# Interface variants of an antibody Fv modelled against D-proline reductase

Target, bacterial D-proline reductase (dithiol): MQIAKKAIPYTPNPKPLHEMNIMIVSTAGVHHKDQEPFNTDPTVGDASFRIIPGDVNSAELTVTHAAPKEHYNTDAPKEDINCVFPIDRLRELAADGEIKGLAEKHITMMGYSMRLKKINEETIPALVKEVVRSQADGVLLTAG

Starting Fv, with each chain numbered sequentially: VH: QVQLQESGPGLVKPSQTLSLTCSFSGFSIDIAGFKVGWIRQPSGKGLEWLAYINDNDQKRYNPSLKSRLTISKDTSKNQVSLKITSVTAADTAVYFCARADDSGETYWGQGTLVTVSS VL: DIQMTQSTSSLSASVGDRVTITCRASQRVYSLLAWYQQKPGKAVKLLIYYASTLQSGVPSRFSGSGSGTDYTLTISSLQQEDFATYFCQQMFQPPRTFGQGTKLEIK

Predicted complex (target, then binder):
Amino acid sequence: MQIAKKAIPYTPNPKPLHEMNIMIVSTAGVHHKDQEPFNTDPTVGDASFRIIPGDVNSAELTVTHAAPKEHYNTDAPKEDINCVFPIDRLRELAADGEIKGLAEKHITMMGYSMRLKKINEETIPALVKEVVRSQADGVLLTAG
Amino acid sequence: QVQLQESGPGLVKPSQTLSLTCSFSGFSIDIAGFKVGWIRQPSGKGLEWLAYINDNDQKRYNPSLKSRLTISKDTSKNQVSLKITSVTAADTAVYFCARADDSGETYWGQGTLVTVSS
Amino acid sequence: DIQMTQSTSSLSASVGDRVTITCRASQRVYSLLAWYQQKPGKAVKLLIYYASTLQSGVPSRFSGSGSGTDYTLTISSLQQEDFATYFCQQMFQPPRTFGQGTKLEIK
């Protein structure tokens, strides 16, 4: 890995895990059942993200995804969202004192889009801005 | 820097169709997939959300006005338009266009007054 | 449709006061809520989005809080330029409804 001077941000002395609030960032097409579902047209996909509140009832979450079923079968996440969005597992770790807690918000997107210019120029910069502005000390990345 | 500018007819006669245009500078609606919508404010009154359109051409309308509203975009002109059919005096308001990004941050135009009068 | 209620339509205060403005949703909006400032004849200005995130360029005396159905905007030390009407808006689902507004007036 090449190191570029002054272009590399650094993190001084990271917190121990039991002092961290954790944010989930998922590409598994997770959204609240009352939120607008992702565009599942496979010729377009969806380059947007959703904000999931940290206090959400996980039973109110569902998935939509444009990927073919042989690549991502959404039946199991629709029955238990924790298999792609482990919010209740993180809540259990927080209750056990293994992490401090969960971030006040989480970010979800569908990891399938033909709109690559939008992803690079709009979606990722906006997502990074929201991660930086969050209270999260660490990020858990999940996929479908 | 994103800037939005509304353009409208100023005066419209009852029963006619009100047409509004929102023009953008600082970004392209062909590239940027924010939700772009319309809000109105009658004089001395609150704000009423009317509609939005996104970069996938998905459209949502205020149900109380849905039969009279049409939202569309023209990417070659970098514009979003709203039509309101069969207008009455109740449609007299300042009309704003606004965009929202996925985080919920919003950017508003200055507003344009439309008066419906004989 | 989600109704947004600002129970106080007008509020009188003096420069230097701490002011709170409340907004109640008819169902949970999961912090997908914005606060706006509007002065007469002027454009709408975003203050707070996602219930508590301060918009860039907005003074730190403004803050937002709340969850579920109950949200507040707080001005910690009121300034002369803060006399305006304040609106909340839920961003959770269409129609993206607004509260009726709370006019903050000089005492």
């Amino acid at each position: 890995m090449q190191i570029a001077k002054k272009a590399i941000p650094y993190t001084p002395n990271p917190k121990p895990l039991h002092e961290m609030n954790i944010m989930i960032v998922s590409t598994a097409g997770v959204h609240h059942k009352d939120q607008e579902p992702f565009n599942t047209d496979p010729t377009v996909g969806d380059a947007s993200f959703r904000i999931i509140p940290g206090d959400v009832n996980s039973a109110e979450l569902t998935v939509t995804h444009a990927a073919p079923k042989e690549h991502y079968n959404t039946d199991a996440p629709k029955e238990d969202i924790n298999c792609v969005f482990p919010i209740d597992r993180l809540r259990e770790l927080a209750a056990d004192g293994e992490i401090k807690g969960l971030a006040e918000k989480h970010i979800t997107m569908m990891g399938y889009s033909m709109r690559l210019k939008k992803i690079n120029e709009e979606t990722i910069p906006a997502l990074v801005k929201e991660v930086v502005r969050s209270q999260a000390d660490g990020v858990l990345l999940t996929a479908g | 820097q994103v800037q939005l500018q509304e353009s409208g007819p100023g005066l419209v006669k009852p029963s006619q169709t009100l047409s509004l245009t929102c023009s953008f500078s600082g970004f392209s609606i062909d590239i940027a997939g924010f939700k772009v919508g319309w809000i109105r404010q009658p004089s001395g009154k609150g704000l009423e959300w009317l509609a939005y359109i996104n970069d996938n051409d998905q459209k949502r309308y205020n149900p109380s006005l849905k039969s009279r509203l049409t939202i569309s975009k023209d990417t070659s002109k970098n514009q979003v338009s709203l039509k309101i059919t069969s207008v009455t005096a109740a449609d007299t308001a300042v009309y704003f266009c606004a965009r929202a990004d996925d985080s919920g941050e919003t950017y508003w135009g200055q507003g344009t007054l439309v008066t419906v009068s004989s | 449709d989600i109704q947004m209620t600002q129970s106080t339509s007008s509020l009188s205060a003096s420069v230097g006061d701490r002011v709170t403005i409340t907004c109640r949703a008819s169902q949970r909006v999961y912090s997908l809520l914005a606060w706006y400032q509007q002065k007469p004849g002027k454009a709408v200005k975003l203050l707070i989005y996602y219930a508590s995130t301060l918009q860039s360029g907005v003074p730190s005396r403004f803050s937002g809080s709340g969850s579920g159905t109950d949200y507040t905007l707080t001005i910690s030390s009121l300034q002369q330029e803060d006399f305006a009407t304040y609106f909340c808006q839920q961003m959770f689902q269409p129609p993206r409804t607004f509260g009726q507004g709370t006019k903050l007036e000089i005492k």

All structures and binding outcomes described here were computational predictions rather than measurements.

## Aromatic residues of the heavy and light chains

The first design carried the replacements heavy Y52->H/light Y49->Q. In the starting Fv, which served as the baseline, heavy Y52 in CDR-H2 hydrogen-bonded to target E36, and light Y49 in the framework hydrogen-bonded to the helical target residues E130 and R133. With this pair engineered in, the target was predicted to find the Fv a far looser partner. No reliable bound arrangement emerged, so new contacts could not be assigned. Both replacements shortened the reach of a polar group, but their separate effects were not resolved.

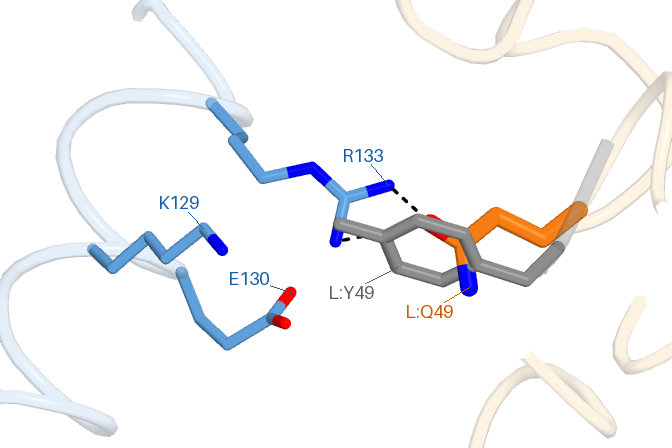
Light Y49->Q beside target K129, E130 and R133, with the old side chain in gray, the new one in orange and target residues in blue. The close-ups each come from a single predicted structure, whose polar contacts are dashed; a bond that most other predictions lack is treated as absent in the text.

Light Y30->T changed a CDR-L1 tyrosine that hydrogen-bonded to target H32 and E60 and rested against H32 and P53. Incorporating it left predicted affinity about the same, and the baseline was kept. Threonine retained only the contact with target P53. The tyrosine's hydrogen bonds therefore seemed to add little net benefit, perhaps because water could satisfy the same groups.

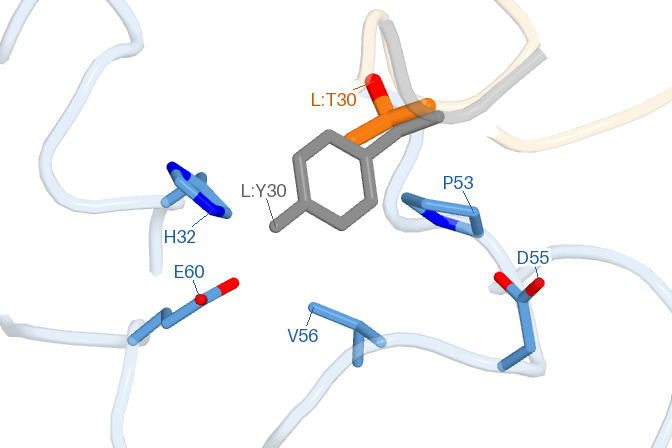
Light Y30->T with target H32, P53, D55, V56 and E60.

Heavy Y52->R exchanged the tyrosine bonded to target E36 for a flexible, positively charged side chain. Under this replacement, computed affinity moved sharply downward, and the Fv could not be placed on the target with confidence. Arginine could in principle have paired with the glutamate, so the result suggested that the shape of the tyrosine mattered more than charge complementarity.

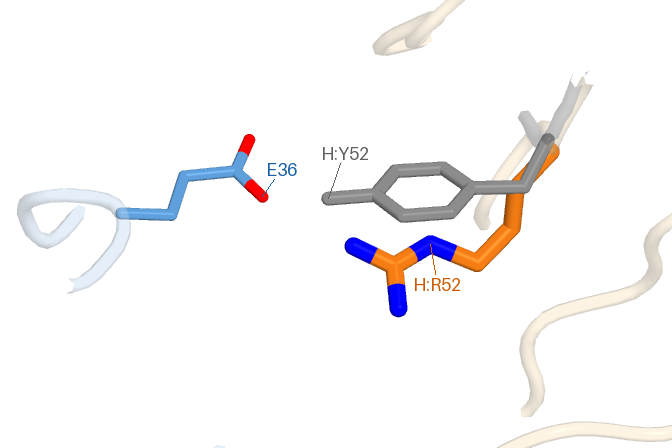
Heavy Y52->R near target E36, with the variant laid onto the earlier design's pose.

Heavy F34->Y added a hydroxyl to a CDR-H1 ring that only grazed target E122. Its predicted effect on binding, judged against the baseline, was a reduction. The modelled complex was too uncertain to interpret, and the marginal original contact did not explain the loss. One possibility was that the ring supported the antibody's own loops in a space unsuited to a polar group.

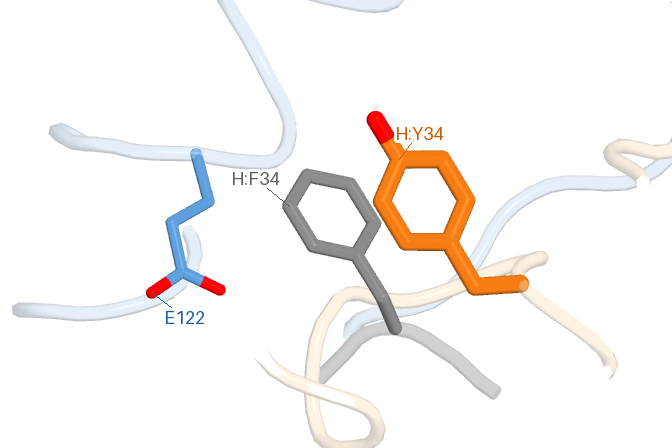
Heavy F34->Y next to target E122.

Light Y50->R altered a CDR-L2 tyrosine that lay against the target strand residues I51 and K105 and hydrogen-bonded to the backbone of target E104. The prediction flagged a large possible loss of affinity, and the starting Fv remained the baseline. No dependable binding geometry was obtained. Arginine probably substituted poorly for a flat ring against the hydrocarbon parts of these side chains, and its charge may have been repelled by target K105.

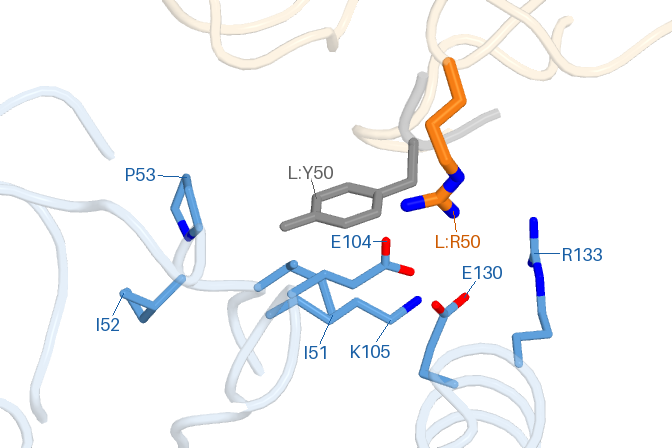
Light Y50->R among target I51, P53, E104, K105 and neighboring residues.

## CDR-L1, CDR-H1 and CDR-L3

Light L32->F enlarged a CDR-L1 residue that made only glancing contact with target Q35 and I51. When it was applied, binding was predicted to strengthen, and this design became the baseline. The phenylalanine packed against target I51 and P53. Elsewhere, heavy N56 gained a hydrogen bond to target R115, while heavy S103 lost one to target E130. The ring probably covered a hydrophobic patch that leucine had scarcely reached.

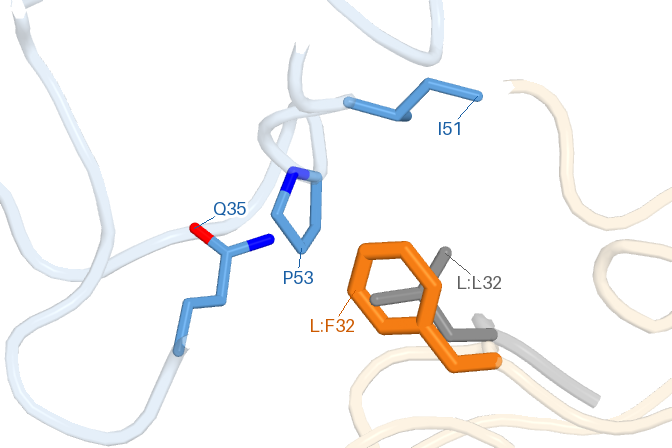
Light L32->F with target Q35, I51 and P53.

Heavy I31->T placed a smaller, more polar residue in CDR-H1, where the baseline isoleucine brushed target K118 and E122. With threonine engineered in, the target was expected to find the Fv an essentially unchanged partner, and the replacement was not adopted. Threonine made the same faint contacts. Light Y30 gained packing against target V56, whereas heavy D102 in CDR-H3 lost its contacts with target S48 and F49. Threonine shares the beta-branched shape of isoleucine, which may have sufficed at such a lightly engaged position.

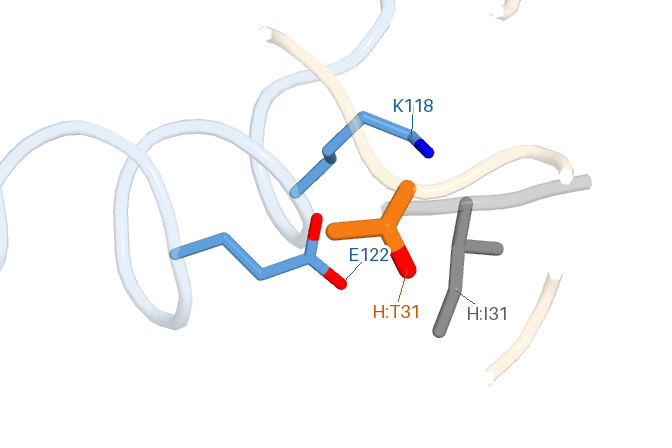
Heavy I31->T near target K118 and E122, with the old binder laid onto the new pose.

Light F92->L reduced a CDR-L3 side chain that sat against target H32, D34 and Q35. Incorporating it boosted predicted affinity, and it joined light L32->F in the baseline. Leucine kept the contacts with target D34 and Q35 but not H32. Light Y30 gave up hydrogen bonds to target H32 and E60 and packing on P53, instead bonding to and lying against target D34, while light P94 met target E36. The smaller side chain may have let the light chain settle more comfortably along this polar target loop.

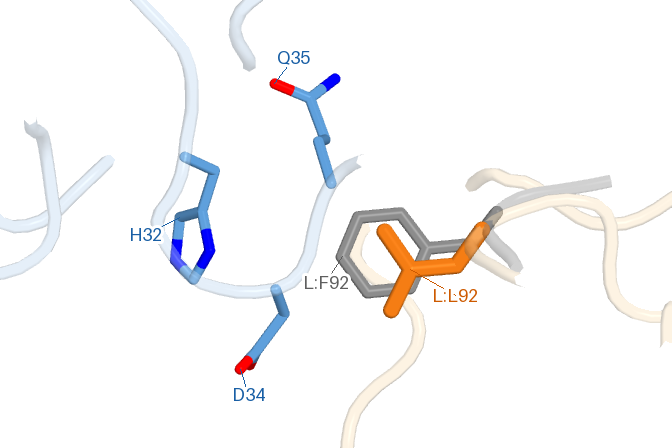
Light F92->L beside target H32, D34 and Q35.

## CDR-H2 and the first loop of each chain

Heavy D55->E lengthened a CDR-H2 side chain that formed a salt bridge with target K118. Under this replacement, modelled affinity moved downward. The glutamate lacked the salt bridge and lay close to the negatively charged target D46. The extra methylene had apparently carried the carboxylate from an attractive position to a repulsive one, so conserving the charge was not enough.

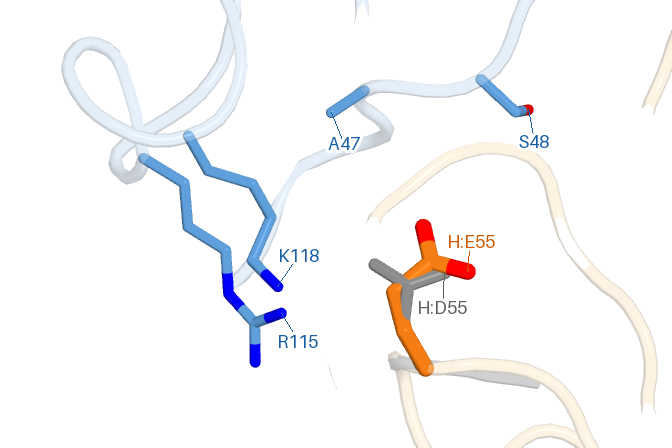
Heavy D55->E with target A47, S48, R115 and K118.

Light F32->W enlarged the ring that, in this baseline, contacted target Q35, I51 and P53. Judged against that baseline, the computed effect on binding was a reduction, and phenylalanine was retained. Tryptophan packed only against target I51, and the salt bridge to target K118 passed from heavy D55 to heavy D30. Together with the leucine comparison, this suggested a size optimum, with leucine too small for the patch and tryptophan too bulky to lie across it.

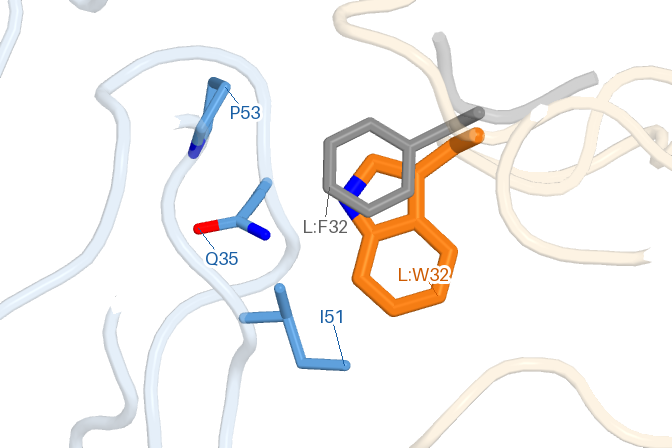
Light F32->W beside target Q35, I51 and P53.

Heavy I31->N introduced an amide where isoleucine now rested on the helical target residue E122. This design was flagged for a large predicted loss of affinity. Asparagine still contacted target E122, and heavy Y52, D55 and N56 gained contacts with target E36, R115 and D46, respectively. Heavy D102 lost its hold on target S48 and F49, but the same loss had carried no evident penalty with threonine, so the contacts alone did not explain the result. The absence of beta-branching may have altered the shape of CDR-H1.

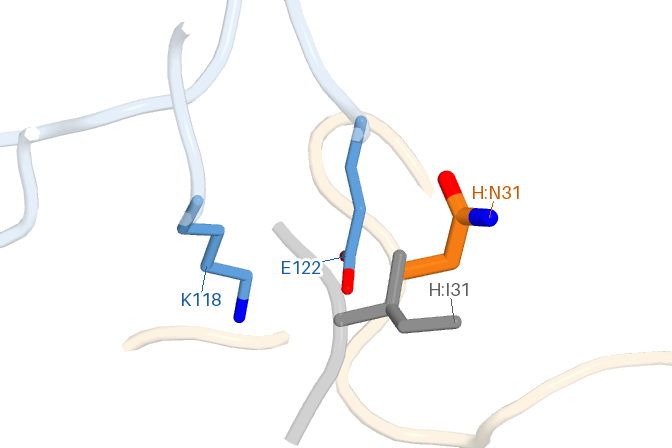
Heavy I31->N with target K118 and E122.

Heavy Q58->S shortened a CDR-H2 residue that leaned on N39 in a target loop. When it was applied, binding was expected to weaken, and the baseline stood. Serine hardly reached target N39, which heavy N56 now contacted. Heavy E105 switched its salt bridge from target R133 to K129, and light Y30 moved from target D34 to P53. Glutamine's length was probably useful for spanning the gap, although these wider shifts made the cause uncertain.

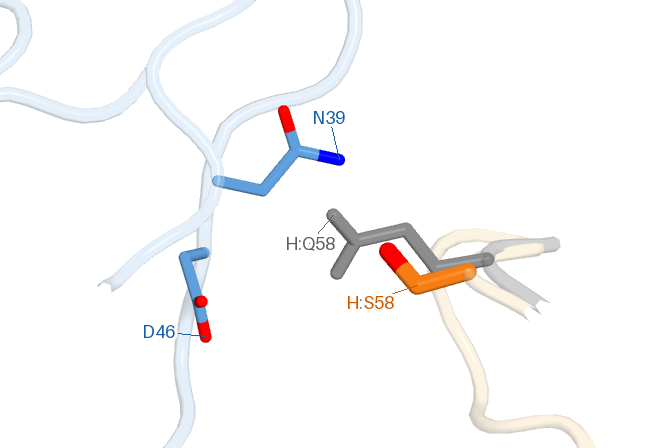
Heavy Q58->S near target N39 and D46.

## CDR-H1 and the light-chain face

The next design combined heavy I31->T/light P94->I. In the baseline, heavy I31 packed against target E122, and light P94 in CDR-L3 against target E36. With both engineered in, the target was predicted to find the Fv a tighter partner, and both were carried forward.

Neither new side chain made more than slight contact, heavy T31 with target K118 and E122 and light I94 with target E36. However, light R28 gained a salt bridge to target D55, and light Y30 gained packing against target P53 and D55. Heavy Y52 and N56 lost hydrogen bonds to target E36 and the G45 backbone, respectively, and heavy E105 lost its salt bridge to target R133. The benefit may thus have come from a repositioning of the loops. Heavy I31->T had been neutral in a different baseline and light P94->I was not examined alone, so neither could be credited individually.

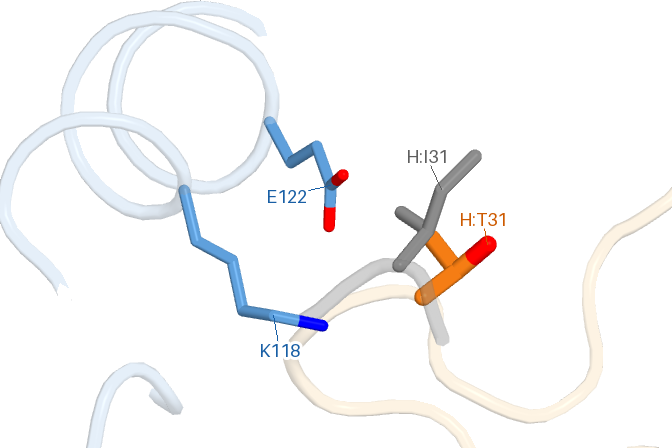
Heavy I31->T beside target K118 and E122.

Light Y30->I/light F32->V exchanged the CDR-L1 rings for branched aliphatic side chains. Light Y30 had lain against target H32, P53, D55 and V56 and hydrogen-bonded to E60, while light F32 had covered target I51 and P53. Incorporating the pair greatly reduced predicted affinity, and the baseline was kept. Isoleucine held only target H32 and P53, and valine made no persistent contact. Light R28 gained a salt bridge to target E60 and light T53 a hydrogen bond to target K105, but heavy N56 lost its bond to target R115 and heavy D102 its packing on target S48 and F49. Uncovering the hydrophobic patch was a plausible cause, consistent with the other variants at light 32, although the replacements were not separated.

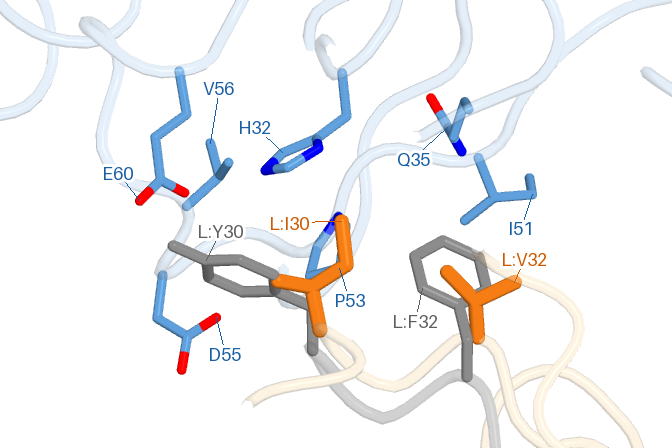
Light Y30->I/light F32->V with target H32, Q35, I51, P53, D55, V56 and E60.

## The interface as a whole

The best design of the series carried heavy I31->T/light L32->F/light F92->L/light P94->I. It was predicted to bind far better than the starting Fv, and its interface was modelled with confidence.

Its sequence was: VH: QVQLQESGPGLVKPSQTLSLTCSFSGFSIDTAGFKVGWIRQPSGKGLEWLAYINDNDQKRYNPSLKSRLTISKDTSKNQVSLKITSVTAADTAVYFCARADDSGETYWGQGTLVTVSS VL: DIQMTQSTSSLSASVGDRVTITCRASQRVYSFLAWYQQKPGKAVKLLIYYASTLQSGVPSRFSGSGSGTDYTLTISSLQQEDFATYFCQQMLQIPRTFGQGTKLEIK

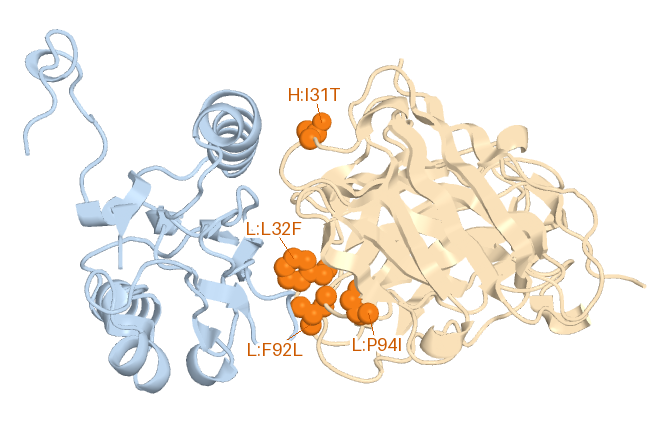
The whole final complex, with the target in pale blue, the binder in pale orange and side chains that differ from the start as orange spheres.

On the light chain, the predictions favored aromatic cover for the target surface around I51, P53 and K105, supplied by phenylalanine at light 32 and tyrosine at light 50. Leucine was preferred to phenylalanine at light 92 beside target D34, which also hydrogen-bonded to light Q27 and Q93. Light R28 paired with target D55, and light Y30 made broad contact nearby, although threonine had been tolerated there in the starting Fv.

On the heavy chain, the predictions favored polar side chains of suitable length: a short aspartate at heavy 55 near target R115 and K118, and a longer glutamine at heavy 58 against target N39. Heavy R60 paired with target E36, heavy N56 bonded to target R115, heavy D30 and A32 made backbone hydrogen bonds to target K118 and E122, and heavy D102 engaged target S48 and F49, though none of these positions was varied. Heavy 31 accepted beta-branched residues, with threonine favored in combination with light I94. Heavy F34 and Y52 were best left in place despite making little direct contact in the final model.

The predictions disfavored arginine at heavy 52 or light 50, tryptophan at light 32, asparagine at heavy 31, tyrosine at heavy 34, glutamate at heavy 55 and serine at heavy 58. They also argued against removing the CDR-L1 rings together, or replacing heavy Y52 and light Y49 together with shorter polar residues.